Interviewer: The target is a bacteriocin immunity protein from Weissella: MFFNKQRRIDRLERAQVLDAVMGLQQVLNEADVINELLLVAQRVATRMERGEDARRWANRLVAYIDFSVFNRTFTLPDGAAPYVAQLREIGKLAGVNGAYRTDYGSAAQF

The starting antibody Fv, numbered sequentially along each chain, is: VH: QVQLVQSGAEVKKPGASVKVSCKASGYTFIDYAMNWMRQAPGQGLEWMGWIMVRYGIATYADKFQGRVTFTLDTSISTAYMELSRLRSDDTAVYYCARSDLYGKLAALDYWGQGTLVTVSS VL: DVVMTQSPLSLPVTLGQPASISCRSSQSLVNSNGRSYLHWYLQKPGQSPQLLIYLASKRASGVPDRFSGSGSGTDFTLKISRVEAEDVGVYYCMQTVTKLDTFGQGTKLEIK

Here is the predicted structure of the unmutated complex.
């Protein structure tokens, strides 16, 4: 019974990441923003559907977005902010191996 | 209530280094970038670079690459700019200013009061 | 680097009259999102610069509506509909379309 609590938390977090990346894709499509982030978001969604670690991939995705905006690779429409905030809250829970590293700001990690 | 408070004026010799501090208050420090500018007497503003506070990653203007370093102490919400191998033409007022990555697209909405650095032999 | 060119560099104006400052960039400041990454600052005598206009045309908080920004692509204009004594200072444009931000040379506005 007690080990099932962690499985439920993991499933809930994956569903939350999936919802956030789908919302992000919708906002980008509605703003007619076609860029690398649409592809990266789809790859994260696929990883959530495969049962991969929600905290790790949310952390990496948010770092990728932050670096891309900082480097002016792309910008975000205003409607993206709540979805990025959702991803950031889950990504804060990532452990050392799950946390973003500055040398991995590229789309290739996804 | 956003406020950026810089360290006091400095007098330096050519060849020395200077480190200017910029203490932030009234907002979540890691959610913004910090920019550094300078202004020589009677001259215009010159952008030196910026640092993304959350990750500690900086971009430097080409003119200052190799001489300037931006650092942070997030425990006290403070940014630092260190300029090395000072020359007399580095005499200027140095400013910090914050920018928002997602909102105003790097517009500099709040500025520090400035720090005069004088480089003389 | 993106070169920002302001004109005029010195602008004497009679109180109550309009003023116009031009800023021209060496490349387009419009991003794929359609926004112009051009900002205007005023540095009053003895003060730090302050943000006036961001994204070419949006007034910063507390900025009077006599200030307006316009333009697109490479040509931008800051207008003051009626100059007041408190408007004296140096006006700077700044681009942030690239990760290497640049300022114009400044325009000194004075009351004649």
């Amino acid at each position: 019974m007690f080990f099932n609590k962690q499985r439920r938390i993991d499933r809930l977090e994956r569903a939350q990441v999936l919802d956030a990346v789908m919302g992000l894709q919708q906002v980008l499509n509605e703003a007619d923003v076609i860029n690398e982030l649409l592809l990266v978001a789809q790859r994260v969604a696929t990883r959530m559907e495969r049962g991969e670690d929600a905290r790790r991939w949310a952390n990496r995705l948010v770092a990728y977005i932050d670096f891309s905006v900082f480097n002016r690779t792309f910008t975000l429409p205003d409607g993206a902010a709540p979805y990025v905030a959702q991803l950031r809250e889950i990504g804060k829970l990532a452990g050392v191996n799950g946390a973003y590293r500055t040398d991995y700001g590229s789309a290739a990690q996804f | 209530q956003v406020q950026l408070v810089q360290s006091g004026a400095e007098v330096k010799k050519p060849g020395a280094s200077v480190k200017v501090s910029c203490k932030a208050s009234g907002y979540t420090f890691i959610d913004y970038a910090m920019n550094w500018m300078r202004q020589a007497p009677g001259q215009g503003l010159e952008w030196m670079g910026w640092i993304m506070v959350r990750y500690g990653i900086a971009t430097y203007a080409d003119k200052f690459q190799g001489r300037v370093t931006f650092t942070l102490d997030t425990s006290i919400s403070t940014a630092y700019m260190e300029l090395s191998r000072l020359r007399s033409d580095d005499t200027a007022v140095y400013y910090c200013a914050r920018s928002d990555l997602y909102g105003k697209l790097a517009a500099l909405d709040y500025w520090g009061q400035g720090t005069l650095v004088t480089v003389s032999s | 680097d993106v070169v920002m060119t302001q004109s005029p560099l010195s602008l004497p104006v009679t109180l109550g009259q309009p003023a116009s400052i031009s800023c021209r960039s060496s490349q387009s400041l419009v991003n794929s999102n359609g926004r112009s990454y051009l900002h205007w600052y005023l540095q009053k005598p003895g003060q730090s610069p302050q943000l006036l206009i961001y994204l070419a045309s949006k007034r910063a908080s507390g900025v009077p509506d006599r200030f307006s920004g316009s333009g697109s692509g490479t040509d931008f204009t800051l207008k003051i509909s009626r100059v007041e004594a408190e408007d004296v200072g140096v006006y700077y444009c700044m681009q942030t379309v690239t990760k290497l931000d640049t300022f114009g040379q400044g325009t000194k506005l004075e009351i004649k």

Designer: All structures and binding effects here are computed, not measured.

Interviewer: In the first trial, how does VH I30->T + VL K99->T affect recognition of the target?

Designer: Predicted recognition suffers. VH I30 has no stable target contact, while VL K99 rests against target N71. The variant cannot be placed reliably on the target, so its contacts are unknown. The start remains the parent sequence, the best so far, on which each trial builds.

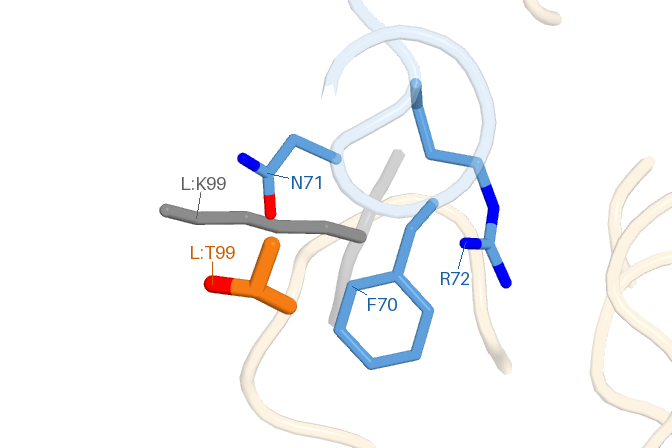
VL K99->T near target F70, N71 and R72, with the old side chain gray, the new one orange and target residues blue. Here and below, any dashes link polar atoms that lie close in one sampled model; the text follows the consensus of the predictions, so the two can differ.

Interviewer: Would ordering VH I51->L + VH L105->T give me a better binder?

Designer: No, a worse one is predicted. VH I51 only grazes target F70, and VH L105 has no persistent contact. They may support the binding loops, but without a dependable model of the variant that is conjecture.

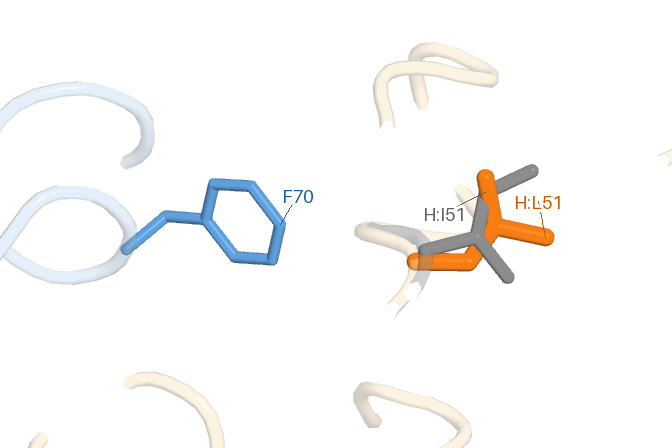
VH I51->L near target F70.

Interviewer: True or false: VH Y55->F + VH I57->F alters binding very little.

Designer: False; modelled binding deteriorates. VH Y55 lies against target A63 and D66 and hydrogen-bonds to D66, while VH I57 meets target F67. Phenylalanine lacks the hydroxyl for that bond and might crowd position 57, though the new arrangement is uncertain.

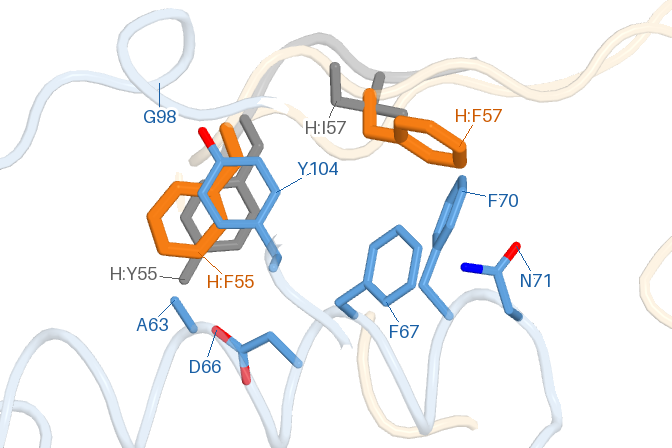
VH Y55->F + VH I57->F near target A63, D66, F67 and Y104.

Interviewer: True or false: VL K99->S makes the binder weaker.

Designer: True, it is predicted to weaken. This change stands alone, so the lysine appears to matter. Serine may be too short to reach target N71, but there is no trustworthy pose to confirm that.

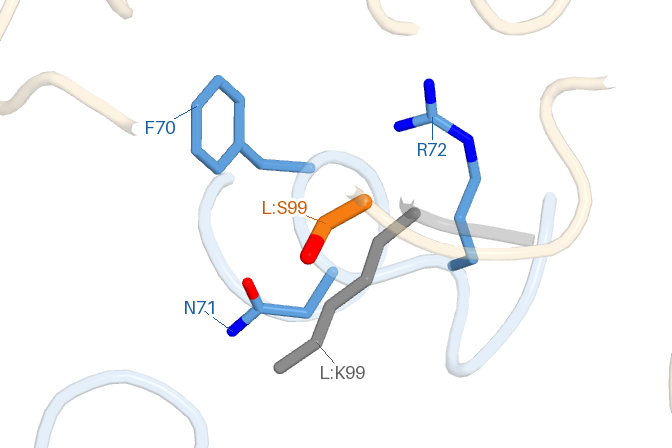
VL K99->S near target F70, N71 and R72.

Interviewer: What does VH Y55->F + VL T98->Q do to recognition?

Designer: Computed recognition declines. The hydroxyl that bonds to target D66 is again removed, and VL T98, which brushes target R72, gives way to a longer side chain. The variant's placement is unclear, and either change could be responsible.

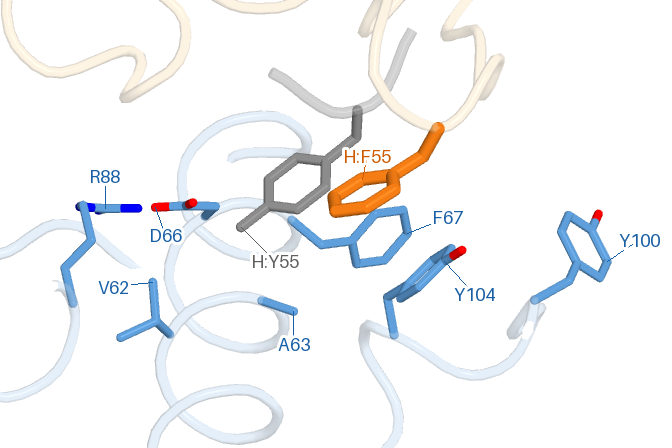
VH Y55->F near target A63, D66, F67 and Y104.

Interviewer: Would VH Y102->R + VL Y37->F be a better binder to order?

Designer: No, it is expected to be worse. VH Y102 sits against target I65, V69 and L76 and hydrogen-bonds to D66, while VL Y37 touches target T75. A charged arginine plausibly suits that hydrophobic patch poorly, but the changes come together and yield no reliable structure.

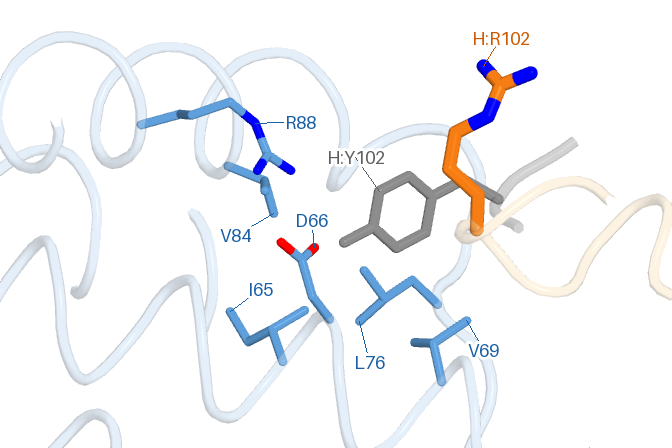
VH Y102->R near target I65, D66, V69 and L76.

Interviewer: True or false: compared with the parent sequence, VL Y37->R makes little difference.

Designer: False; predicted binding improves. The tyrosine's contact with target T75 goes, and the arginine sits near target R72, a like charge, which does not explain a gain. VL N33 acquires a hydrogen bond to the backbone of target L76, so the loop may settle more favorably. This change enters the parent sequence.

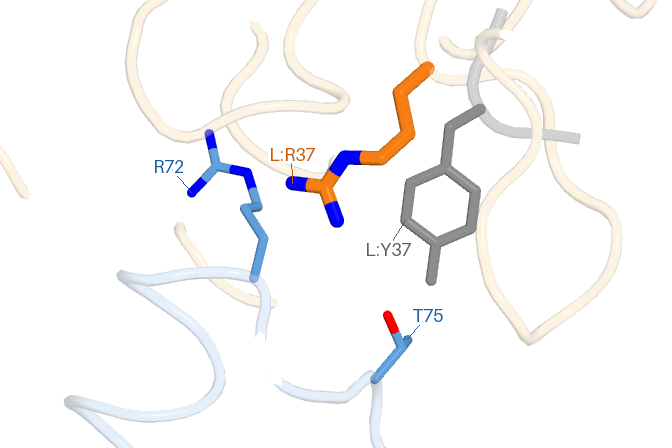
VL Y37->R near target R72 and T75.

Interviewer: True or false: VH I57->V + VL N31->D weakens binding.

Designer: False, modelled binding strengthens. The smaller valine keeps target F67 but loses Y104, and the aspartate fits against target T75, which the asparagine only skims. VL N33 gains a hydrogen bond to target T75, and VL R35 one to the backbone of target L76. A closer polar fit along this target loop may be the reason, though neither change is isolated. Both carry forward.

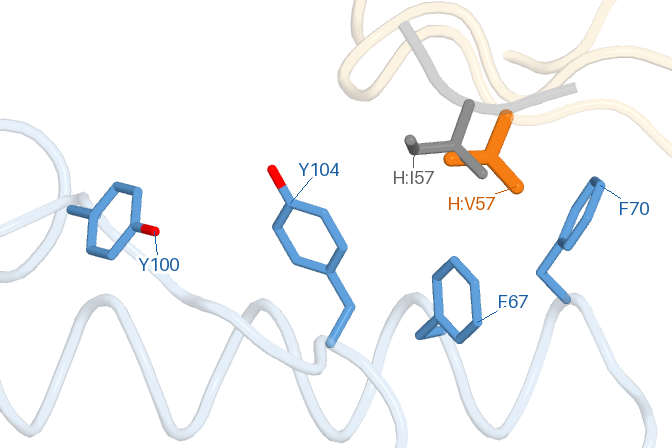
VH I57->V near target F67, F70 and Y104.

Interviewer: Could you help me understand the effect of VH Y55->F + VH L101->F?

Designer: Predicted recognition suffers greatly. VH F55 adds contact with target F67 but loses the hydrogen bond to D66. VH F101 keeps target F70 and also reaches D66. Nearby, VH A33 gains target F70, while VH W50 loses target R72 and VH M52 loses target D66. Surrounding an aspartate with nonpolar rings while removing a bonding partner is probably costly.

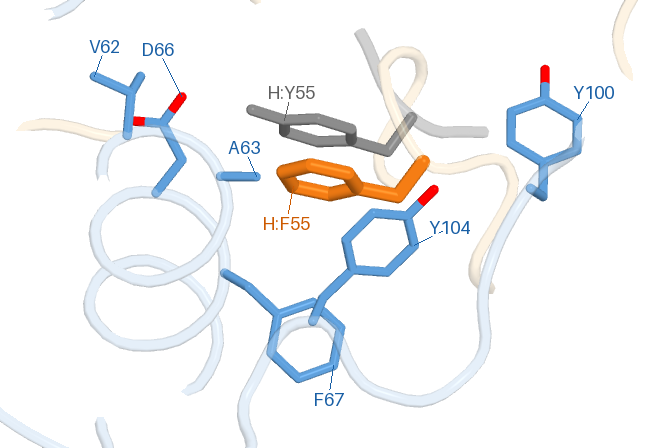
VH Y55->F near target A63, D66, F67 and Y104.

Interviewer: Would VH Y102->W give me a better binder than I have now?

Designer: No, a worse one, by prediction. Tyrosine hydrogen-bonds to both the side chain and backbone of target D66. Tryptophan keeps target I65 and L76 and trades V69 for V84, but makes neither bond. This suggests the site needs a well-placed hydroxyl as well as a ring.

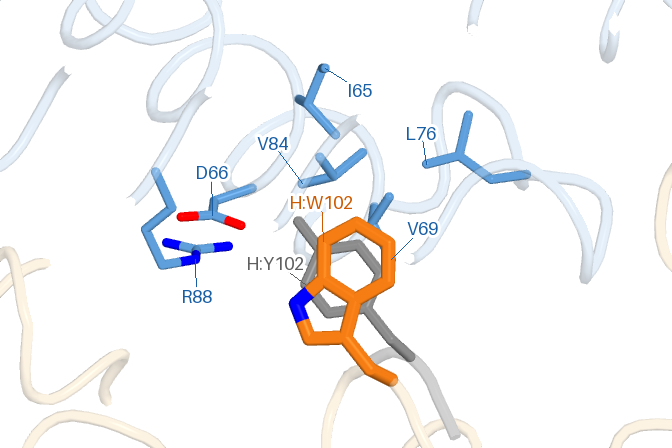
VH Y102->W near target I65, D66, V69, L76 and V84.

Interviewer: True or false: VH W50->F + VH V57->M leaves binding much as it is.

Designer: False; computed binding deteriorates. VH W50 presses against target F70 and R72, which the smaller phenylalanine scarcely reaches. Methionine meets target F67 just as valine does, so looser packing at position 50 is the likelier cause.

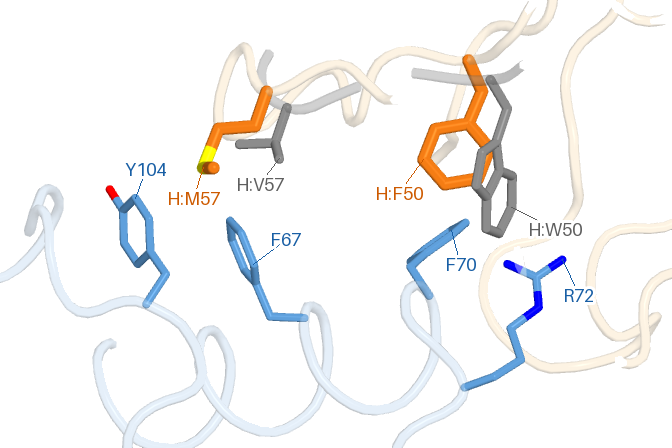
VH W50->F + VH V57->M near target F67, F70 and R72.

Interviewer: True or false: VL K99->T alone makes a weaker binder.

Designer: True, as modelled. In this parent sequence the lysine only brushes target N71 and R72, and threonine sits more snugly against both, so the contacts do not explain the loss. Since serine also fares worse, lysine's length or charge may matter.

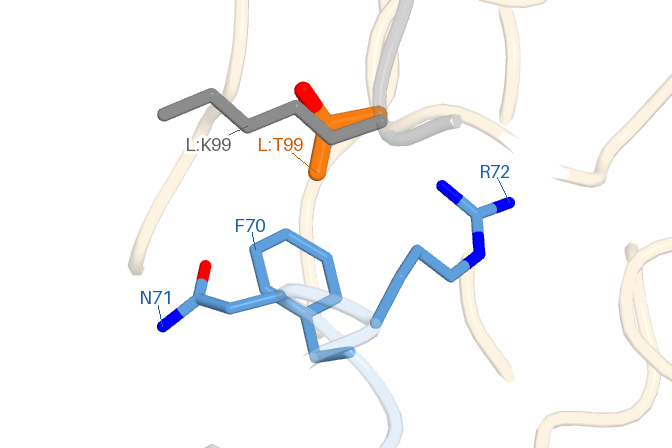
VL K99->T near target F70, N71 and R72.

Interviewer: How does recognition respond to VH W50->E + VH L105->F?

Designer: Predicted recognition improves. Glutamate keeps contact with target F70 and replaces tryptophan's packing against R72 with a salt bridge. Neither residue at VH 105 touches the target consistently. Charge pairing is the natural explanation, although an indirect contribution from phenylalanine remains possible. Both changes join the parent sequence.

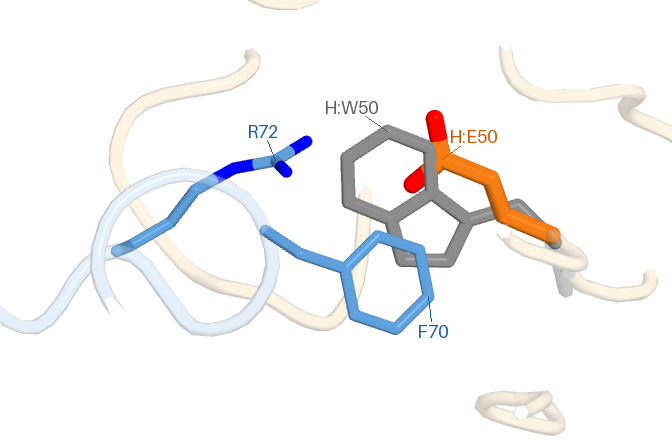
VH W50->E near target F70 and R72.

Interviewer: Would ordering VH A106->W + VL R35->Y get me a better binder?

Designer: No, a worse one is expected. Alanine hardly reaches target R72, whereas tryptophan contacts V69, F70 and R72, but VH T59 and VH L101 both lose target F70. Tyrosine gives up VL R35's salt bridge to target D78 and its bond to the L76 backbone, merely grazing D78. The added bulk apparently fails to repay those losses.

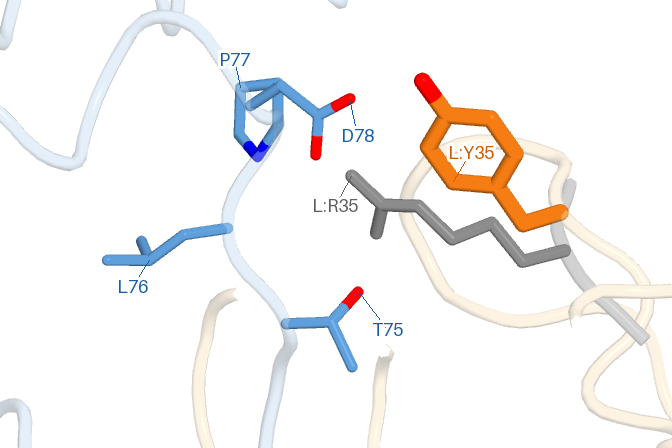
VL R35->Y near target T75, L76, P77 and D78.

Interviewer: True or false: VH M52->F affects binding very little.

Designer: True; predicted binding is about the same. Methionine touches target D66, F67 and F70. Phenylalanine keeps D66 and F70, while VH T59 loses its contact with target F70. The ring seems an adequate substitute without an advantage, and the parent sequence keeps methionine.

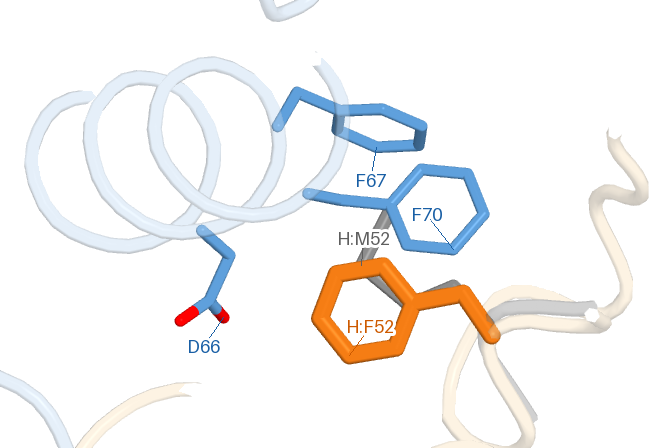
VH M52->F near target D66, F67 and F70.

Interviewer: True or false: VH Y55->H + VH L101->E weakens the binder.

Designer: True, it is predicted to be far weaker. Histidine preserves the hydrogen bond to target D66 but loses Y104. Glutamate gives up leucine's contact with target F70, and VH Y102 loses target V69. New VL contacts with target T75 and L76 evidently do not compensate. A charge beside the aromatic patch may be the problem, but histidine could share the blame.

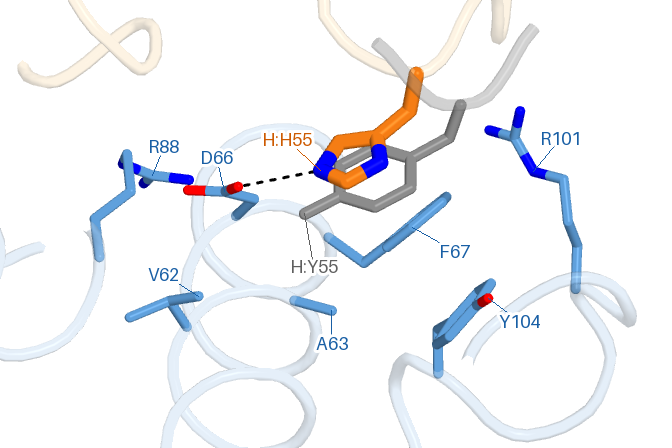
VH Y55->H near target A63, D66, F67 and Y104.

Interviewer: What is the effect of VH M52->L + VL R35->N on recognition?

Designer: Modelled recognition suffers. Leucine keeps target F67 and F70 but loses D66, and asparagine loses both the D78 salt bridge and the L76 backbone bond. VH Y55 and VH T59 also part from target Y104 and F70, respectively. In return, VH R54 pairs with target D66, and VL N33 gains contacts with target T75 and L76. Both replacements of VL R35 accompany a decline, suggesting that the arginine matters, though neither comes alone.

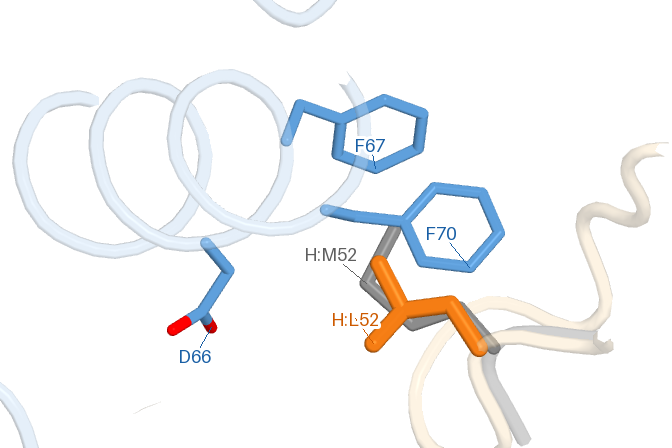
VH M52->L near target D66, F67 and F70.

Interviewer: Which variant ranks highest overall?

Designer: The one carrying VH W50->E + VH I57->V + VH L105->F + VL N31->D + VL Y37->R. It is predicted to bind far better than the start, with a confidently modelled interface.

Its sequence is: VH: QVQLVQSGAEVKKPGASVKVSCKASGYTFIDYAMNWMRQAPGQGLEWMGEIMVRYGVATYADKFQGRVTFTLDTSISTAYMELSRLRSDDTAVYYCARSDLYGKFAALDYWGQGTLVTVSS VL: DVVMTQSPLSLPVTLGQPASISCRSSQSLVDSNGRSRLHWYLQKPGQSPQLLIYLASKRASGVPDRFSGSGSGTDFTLKISRVEAEDVGVYYCMQTVTKLDTFGQGTKLEIK

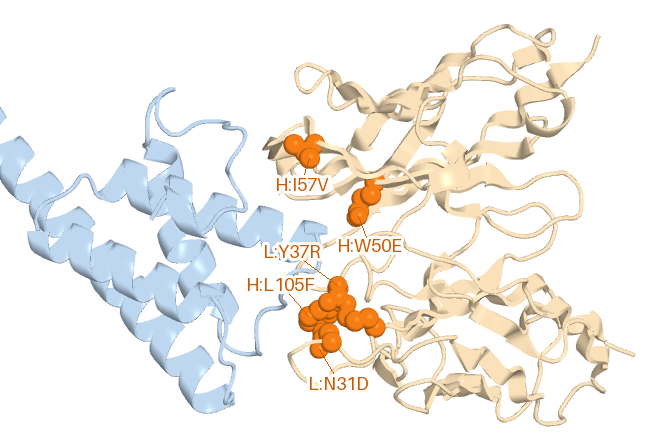
The final complex, with the target pale blue, the binder pale orange and side chains that differ from the start as orange spheres.

Interviewer: What does this target want from a binder?

Designer: Against the target's helical surface, the predictions favor nonpolar packing with precise hydrogen bonds. Tyrosines at VH 55 and 102 bond to target D66, while hydrophobic side chains at VH 52, 57 and 101 cover target F67 and F70. Methionine or phenylalanine serves at VH 52.

Along the target loop, they favor charged and polar partners. VH E50 and VL D101 pair with target R72, VL R35 pairs with target D78, and VL D31, S32 and N33 hydrogen-bond to target T75. Arginine at VL 37 and lysine at VL 99 are also preferred, for reasons the contacts leave unclear.

The predictions disfavor tryptophan at VH 102 and serine or threonine at VL 99. On the less direct evidence of paired changes, they also discourage phenylalanine at VH 50, removing VL R35 and, above all, replacing VH Y55 and VH L101 together.